# A nanobody against a Roseobacteraceae Hpt domain

The target was an Hpt domain-containing protein from Roseobacteraceae, possibly just one domain of it. Its binding site was mostly helical, with aliphatic side chains bordered by charged ones.

Target sequence: MCRQISRSPLQRLLVAIGGGRDDLDELRSEYLSMAPELVQRLIGAHARGDLETLRITAHELKYNARDFGAEDLADLCEALERRARQGADIDRGELDKIAAAEENARVLLARLDLSDV

Starting nanobody: QVQLVESGGGLVQAGGTLKLSCAASGSISSFYIMAWYRQAPGKQRELVASILSSGRTKYADSVKGRFTISKDNAENTLYLRMNSLKPEDTAVYYCKALERLRYGYEEYWGQGTQVTVSS

This is the structural model for those sequences.
Amino acid sequence: MCRQISRSPLQRLLVAIGGGRDDLDELRSEYLSMAPELVQRLIGAHARGDLETLRITAHELKYNARDFGAEDLADLCEALERRARQGADIDRGELDKIAAAEENARVLLARLDLSDV
Amino acid sequence: QVQLVESGGGLVQAGGTLKLSCAASGSISSFYIMAWYRQAPGKQRELVASILSSGRTKYADSVKGRFTISKDNAENTLYLRMNSLKPEDTAVYYCKALERLRYGYEEYWGQGTQVTVSS
């Protein structure tokens, strides 16, 4: 079950970029476009057994998800990154959870009214 | 840590052109945003122009059509081309960058470069 988008990370990012909600909206749009592509990259890397690409991509998605308040997604990516670093056998189910969390966060984040940030 | 060094300021007559540069000591390709701010004596620092990670640009209304922000990822340098300069553009111009990090981001500022526009 995915949590709602945390507003605190978005509030910090808004301040850091100079307070422009239109700029935050542009960064949100960039994230919404990029996150599904990163999930596809994870799936492809897993299918090839490419643990290095899997780890790097999980790391990238983790950072981006946390910046935009998608904390459940970020936590799943952190766990995947750790397991890949340890050389653990990564099952498809872990990737399926990440894909579902990304889709849920994407819908919630797209609907979020930035005037409430 | 990223260091930002501005250059290209100076004294110019109204109507003139200047090009500011901001050299970064690290890779700028993954920054969330880079921007030019300016501060005139006795005033608050204000955003002049910004360029987002996507390459999209934003300008203060007072400079639209006159100033152009750009960056060169290969040279790790941010630029501001300022055309049709006015006395009210007189200020110290600062380069700002927001670097994406593992747990958030870090803000960097240059030391600033003086632009003085005489009438």

On the target, L13, A16, I17 and L27 formed a hydrophobic patch, with the acidic D22, D23, E26 and E30 along one edge and D67 at another. Numbering is sequential along each chain and follows no antibody scheme. All structures and changes in binding were computed, not measured. Each variant was compared with the incumbent, the best design up to that point.

## CDR2 and the acidic edge

The first variant carried K58I, replacing a CDR2 lysine that formed salt bridges with target D22 and D23. The substitution probably impaired binding severely. No reliable pose emerged, plausibly because the ion pairs were lost without enough in return.

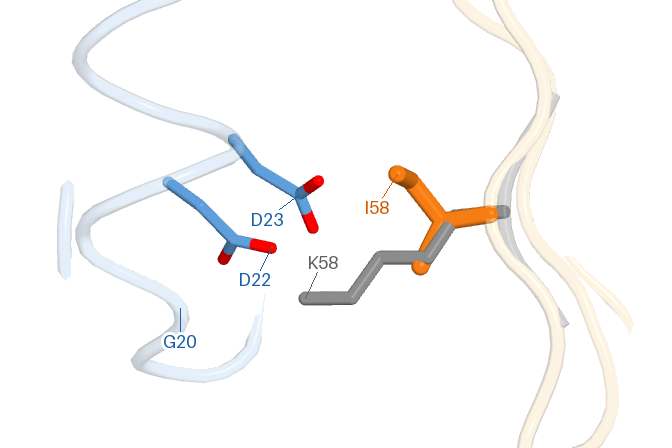
K58I superposed near target G20, D22 and D23, with the old side chain gray, the new one orange and target residues blue. Only one of the repeated predictions is pictured each time, with dashes for its possible hydrogen bonds; the discussion ignores those that don't recur across predictions.

The next variant combined K58I with R56F, replacing an arginine that lay against target E26 and paired with its charge. Following these substitutions, the nanobody was predicted to bind more strongly, and both were carried forward. The pose shifted, placing F56 on target E26 and L27, and I58 on I17 and D23. Binder I33 gained contact with target A16, L47 with G18, and S50 with the backbone of I17, while S53 and K96 lost hydrogen bonds. Since K58I alone had fared badly, R56F made the difference, perhaps by letting CDR2 settle into a more hydrophobic arrangement.

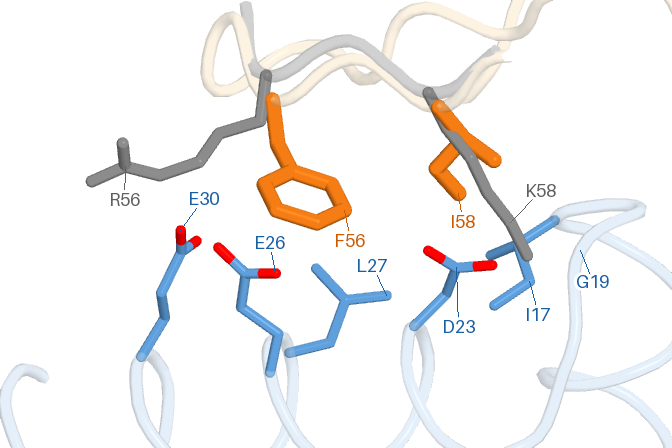
R56F and K58I near target I17, D23, E26, L27 and E30, with the old binder superposed on the new pose.

## CDR3 beside target R12

G104N added a side chain where the binder's glycine only grazed target R12. The modelled result was improved binding, and this variant became the incumbent. N104 itself still hardly reached R12, but the backbone of binder Y103 gained a hydrogen bond to that arginine, and K96 recovered its bond to the backbone of target A16. The benefit therefore seemed indirect.

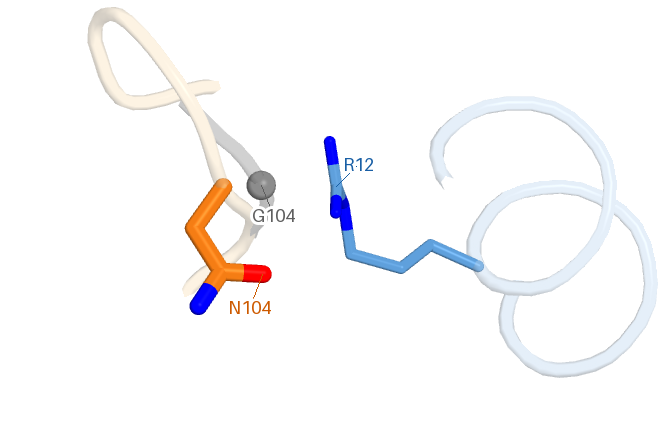
G104N beside target R12.

## The hydrophobic patch and its rim

Y32S and L52G trimmed two binder residues. Y32 in CDR1 had rested on target L13 and D67, hydrogen bonding to the latter, and L52 had touched L27. Predicted affinity fell sharply, and the variant could not be placed with confidence. Removing so much nonpolar surface probably left the patch poorly covered, though neither substitution was tested alone.

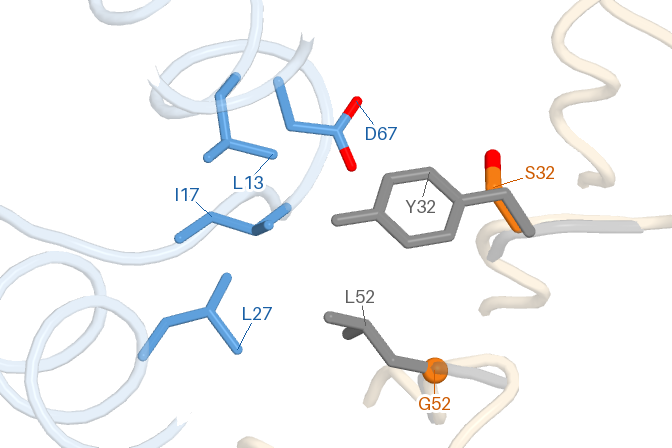
Y32S and L52G superposed near target L13, I17, L27 and D67.

I58M and L98F altered the isoleucine lying on target I17 and D23 and the CDR3 leucine lying on A16. In the model, binding dropped steeply. There was no dependable pose to inspect, but a flexible methionine may have fitted less snugly, or the phenyl ring may have crowded the helix.

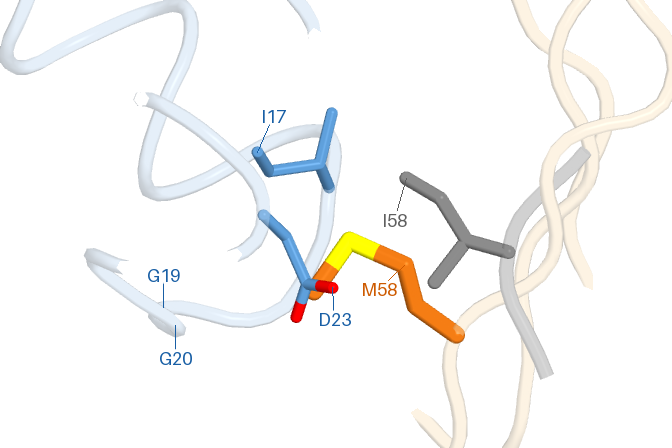
I58M near target I17, G19, G20 and D23.

F56S came next, together with Y105L. Binder F56 by now spanned target E26, L27 and E30, while Y105 covered R12, L13 and A16 and hydrogen bonded to D67. Carrying this pair, the nanobody was expected to bind far worse than the incumbent. Its placement became uncertain, as might follow from losing a broad aromatic contact in each of two loops.

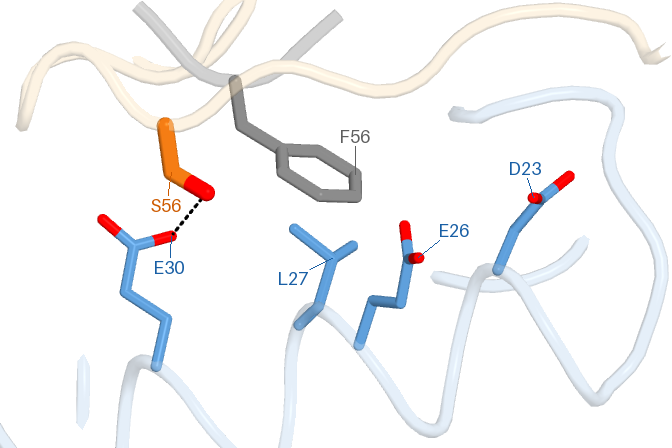
F56S near target D23, E26, L27 and E30.

Y32W enlarged the ring on target L13 and D67, and its partner F56L replaced the ring on E26, L27 and E30. Together they probably weakened binding a great deal. No convincing complex was found, suggesting that hydrophobic character alone was not enough and that shape mattered at one or both positions.

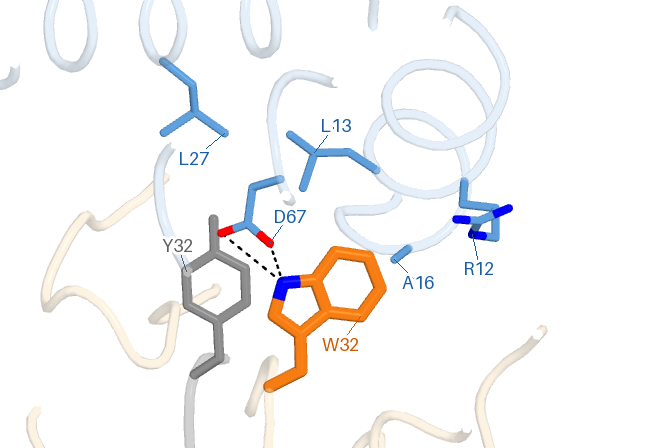
Y32W among target R12, L13, A16, L27 and D67.

L98F, at the contact with target A16, was then paired with R100L, replacing an arginine that leaned on target Y63 and formed a salt bridge with D67. With these substitutions, computed binding was much weaker and the pose was unresolved. Leucine could not have kept the ion pair, but L98F had now appeared in two poor variants and may have shared the blame.

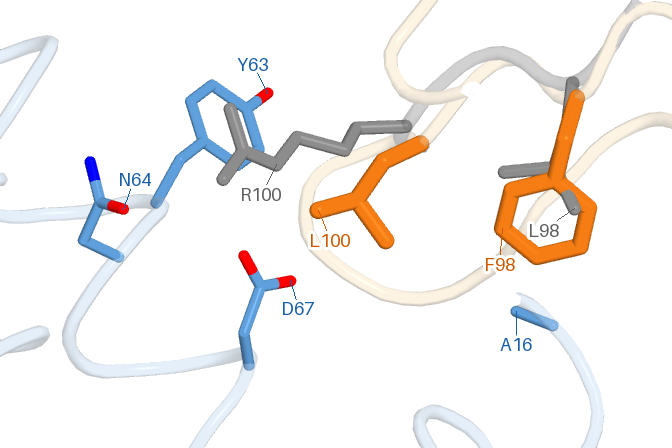
L98F and R100L superposed near target A16, Y63, N64 and D67.

I33S and F56S put serines in place of the isoleucine on target A16 and I17 and the phenylalanine on E26, L27 and E30. The prediction was much poorer binding, without a trustworthy pose. Small polar side chains were presumably poor cover for the target's I17 and L27.

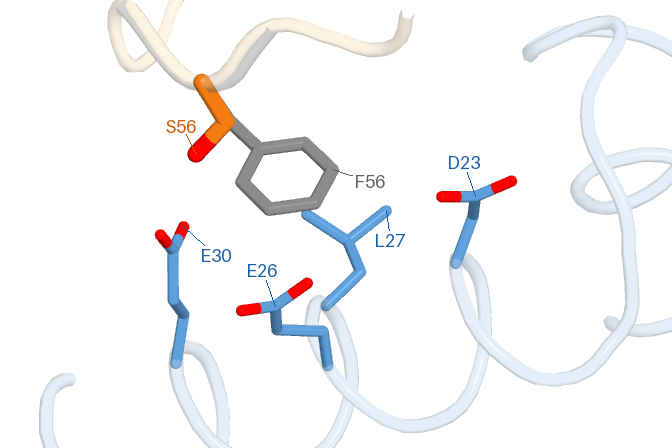
F56S superposed near target D23, E26, L27 and E30.

R102K and Y105D both lay in CDR3. Binder R102 had paired with target E78, and its backbone had hydrogen bonded to R66 despite their like charges; Y105 had contacted R12, L13, A16 and D67. Predicted affinity went far down, and no clear binding mode remained. Aspartate looked the likelier cause, since it would put a charge by nonpolar residues and the acidic D67, but the two effects were not separated.

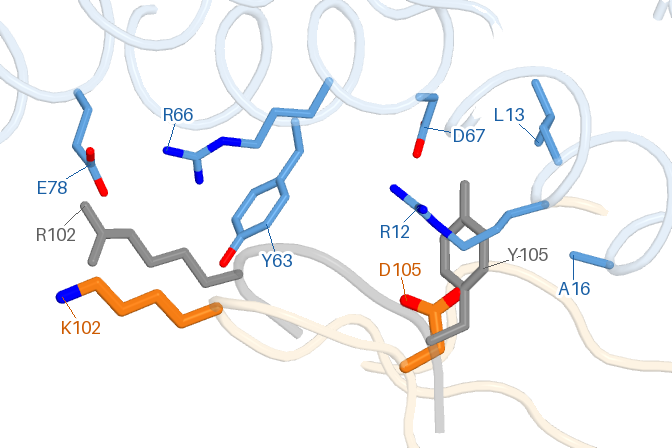
R102K and Y105D superposed near target R12, L13, A16, R66, D67 and E78.

Y32L and I33V changed adjacent CDR1 residues, the first in contact with target L13 and D67 and the second with A16 and I17. Binding dropped heavily, according to the model. L32 only brushed its partners, and V33 kept I17 but lost A16. Both side chains appeared too small to fill the space.

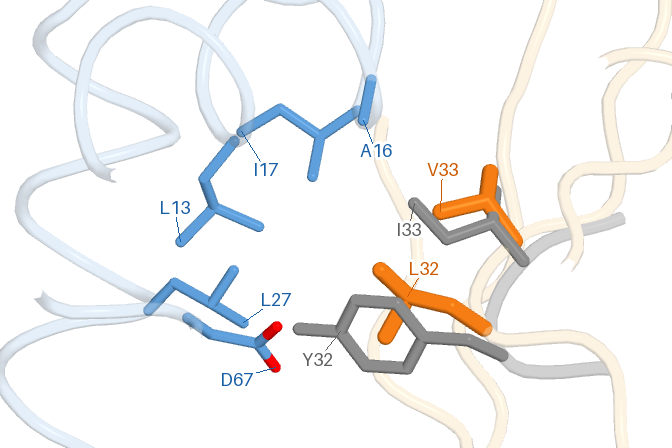
Y32L and I33V facing target L13, A16, I17, L27 and D67.

Y32F removed the hydroxyl that bonded to target D67, and L98V shortened the leucine on A16. With both, the nanobody was predicted to bind better than the incumbent, which it replaced. F32 still lay against target L13 and D67, whereas V98 scarcely reached A16. The hydrogen bond at position 32 thus seemed dispensable while the ring stayed. The contacts did not explain the gain or show which substitution produced it.

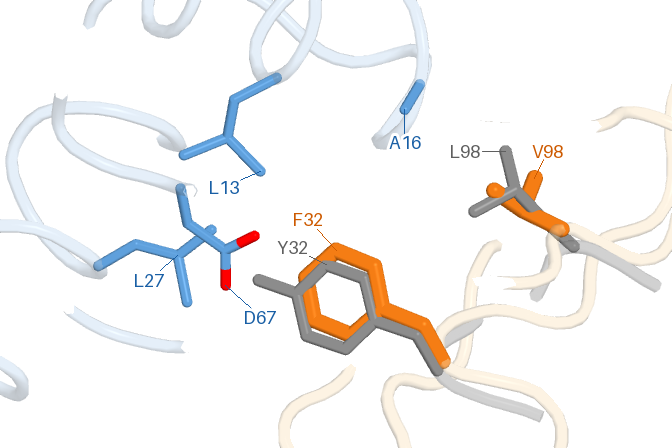
Y32F and L98V near target L13, A16, L27 and D67.

## Along the CDR3 loop

N104G restored glycine at the binder position that skimmed target R12. It probably made little difference to binding, and the incumbent kept N104. Glycine made the same marginal contact, but the backbone hydrogen bond from binder Y103 to R12 disappeared. In this background, neither that bond nor the asparagine seemed to count for much.

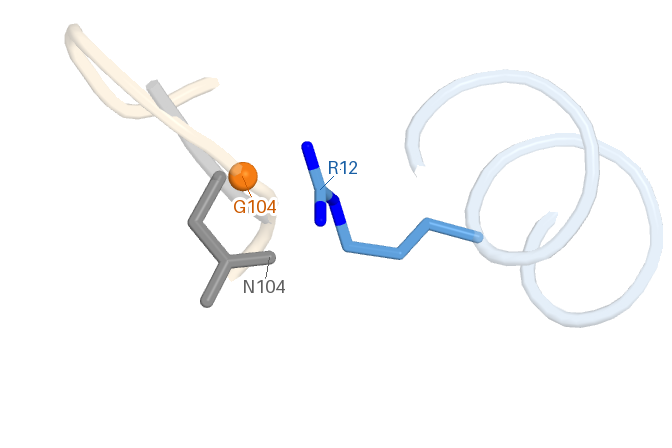
N104G beside target R12.

V98Y and Y103W enlarged the valine just within reach of target A16 and the tyrosine whose backbone bonded to R12. After these substitutions, modelled binding was far weaker. Y98 did pack against A16, but binder K96 lost its hydrogen bond to that residue's backbone, and W103 only grazed R12. An aromatic ring at 98 may have disturbed the close approach to the helix, which would also fit both L98F variants, although such a ring was never tested alone.

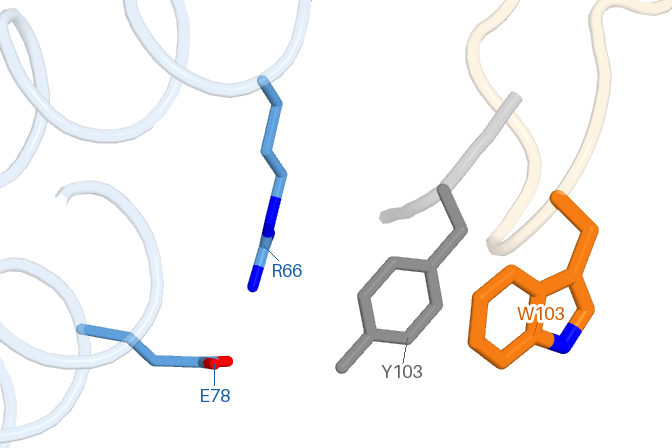
Y103W with target R66 and E78.

L101P replaced a binder leucine that made only glancing contact with target Y63. The computed outcome was poorer binding. Proline touched Y63 just as lightly, but the neighboring R102 lost its backbone hydrogen bond to target R66 and its salt bridge with E78. Proline restricts the backbone, and it probably drew that stretch of the loop out of position.

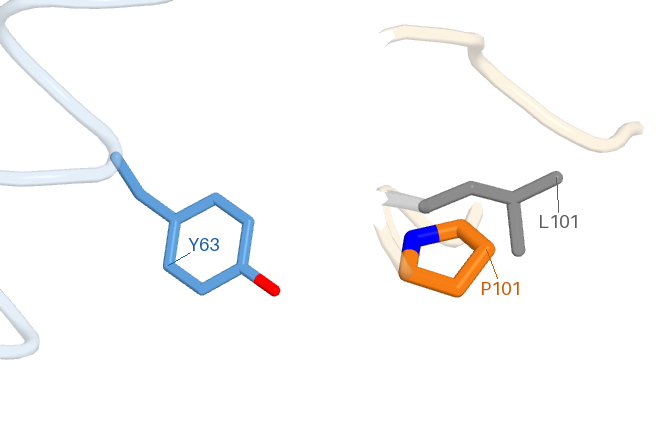
L101P beside target Y63.

## The target's carboxylates opposite CDR2 and CDR3

F56S and I58N introduced polar groups where phenylalanine had covered target E26, L27 and E30 and isoleucine had covered I17 and D23. Predicted affinity declined greatly. S56 did hydrogen bond to E30, and N58 to D23, but binder I33 lost target A16, L47 lost G18, and S50 lost its bond to the I17 backbone. New hydrogen bonds, which must compete with water, apparently could not repay the loss of packing.

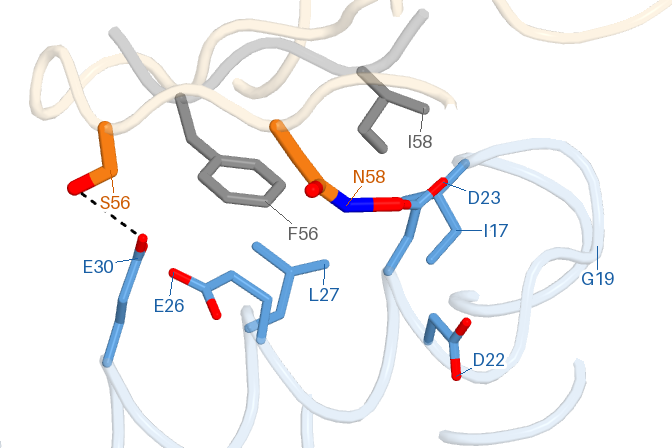
F56S and I58N near target I17, D22, D23, E26, L27 and E30.

F56Y added a hydroxyl to the ring on target E26, L27 and E30, while R100K exchanged the cation that met Y63 and D67. In the model, binding fell a long way. Y56 gained a hydrogen bond to target D23 and kept E26 and L27, but no longer covered E30. K100 retained both of the arginine's contacts, and binder F32 came away from D67. These modest changes did not readily explain so large a loss.

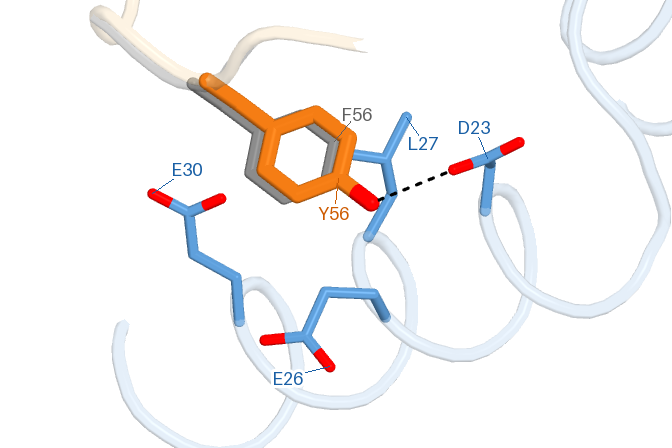
F56Y near target D23, E26, L27 and E30.

R100T on its own replaced the arginine that rested on target Y63 and paired with D67. Carrying it, the nanobody was expected to bind far worse than the incumbent, and no credible pose was found. Threonine has neither arginine's reach nor its charge. The earlier leucine and lysine variants were also consistent with a preference for arginine here, though each had a second substitution.

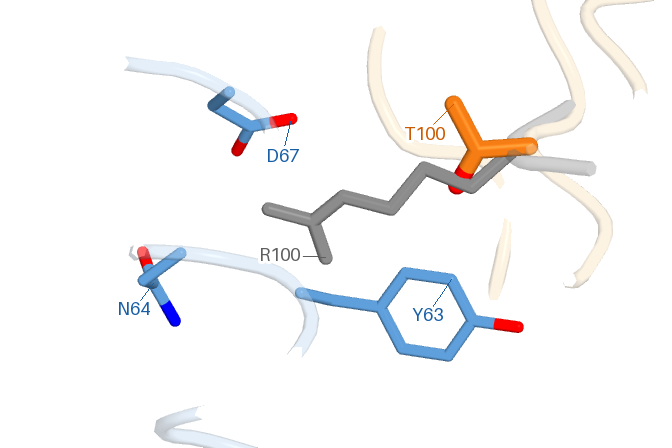
R100T superposed near target Y63, N64 and D67.

## The interface as a whole

The best design was the incumbent established by Y32F and L98V, which also carried R56F, K58I and G104N. It was predicted to bind far better than the starting nanobody, and its interface was modelled with confidence.

Final nanobody: QVQLVESGGGLVQAGGTLKLSCAASGSISSFFIMAWYRQAPGKQRELVASILSSGFTIYADSVKGRFTISKDNAENTLYLRMNSLKPEDTAVYYCKAVERLRYNYEEYWGQGTQVTVSS

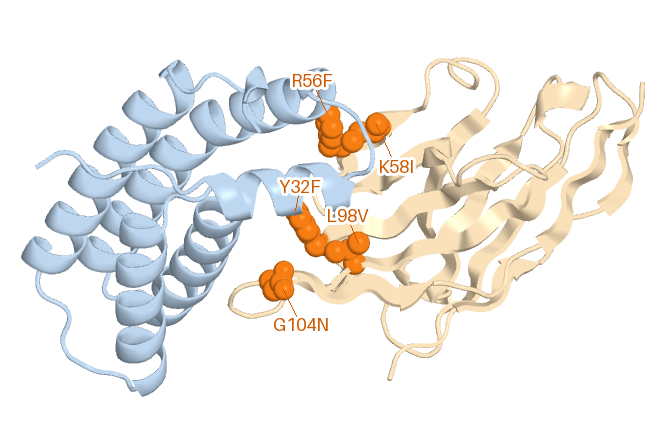
The final complex, with the target pale blue, the binder pale orange and side chains that differ from the start as orange spheres.

The predictions favored a binder that covered the target's L13, A16, I17 and L27 with well-fitted hydrophobic side chains: phenylalanine at 32 and 56, isoleucine at 33 and 58, leucine at 52 and tyrosine at 105. I58 was favored only alongside F56, and most of these preferences rested on paired substitutions. Around that core, binder S50 and K96 hydrogen bonded to the target's backbone, and two arginines met its carboxylates, R100 at D67 and R102 at E78. Of those polar contacts, R100 had the most direct support. Position 98 suited a modest aliphatic residue, and 104 accepted asparagine or glycine in the final background.

The predictions argued against small polar residues or added charge in the core, aromatic bulk at 98, proline at 101 and loss of the arginine at 100. Even beside the target's acidic edge, they favored nonpolar packing at 56 and 58 together over salt bridges or hydrogen bonds from those positions.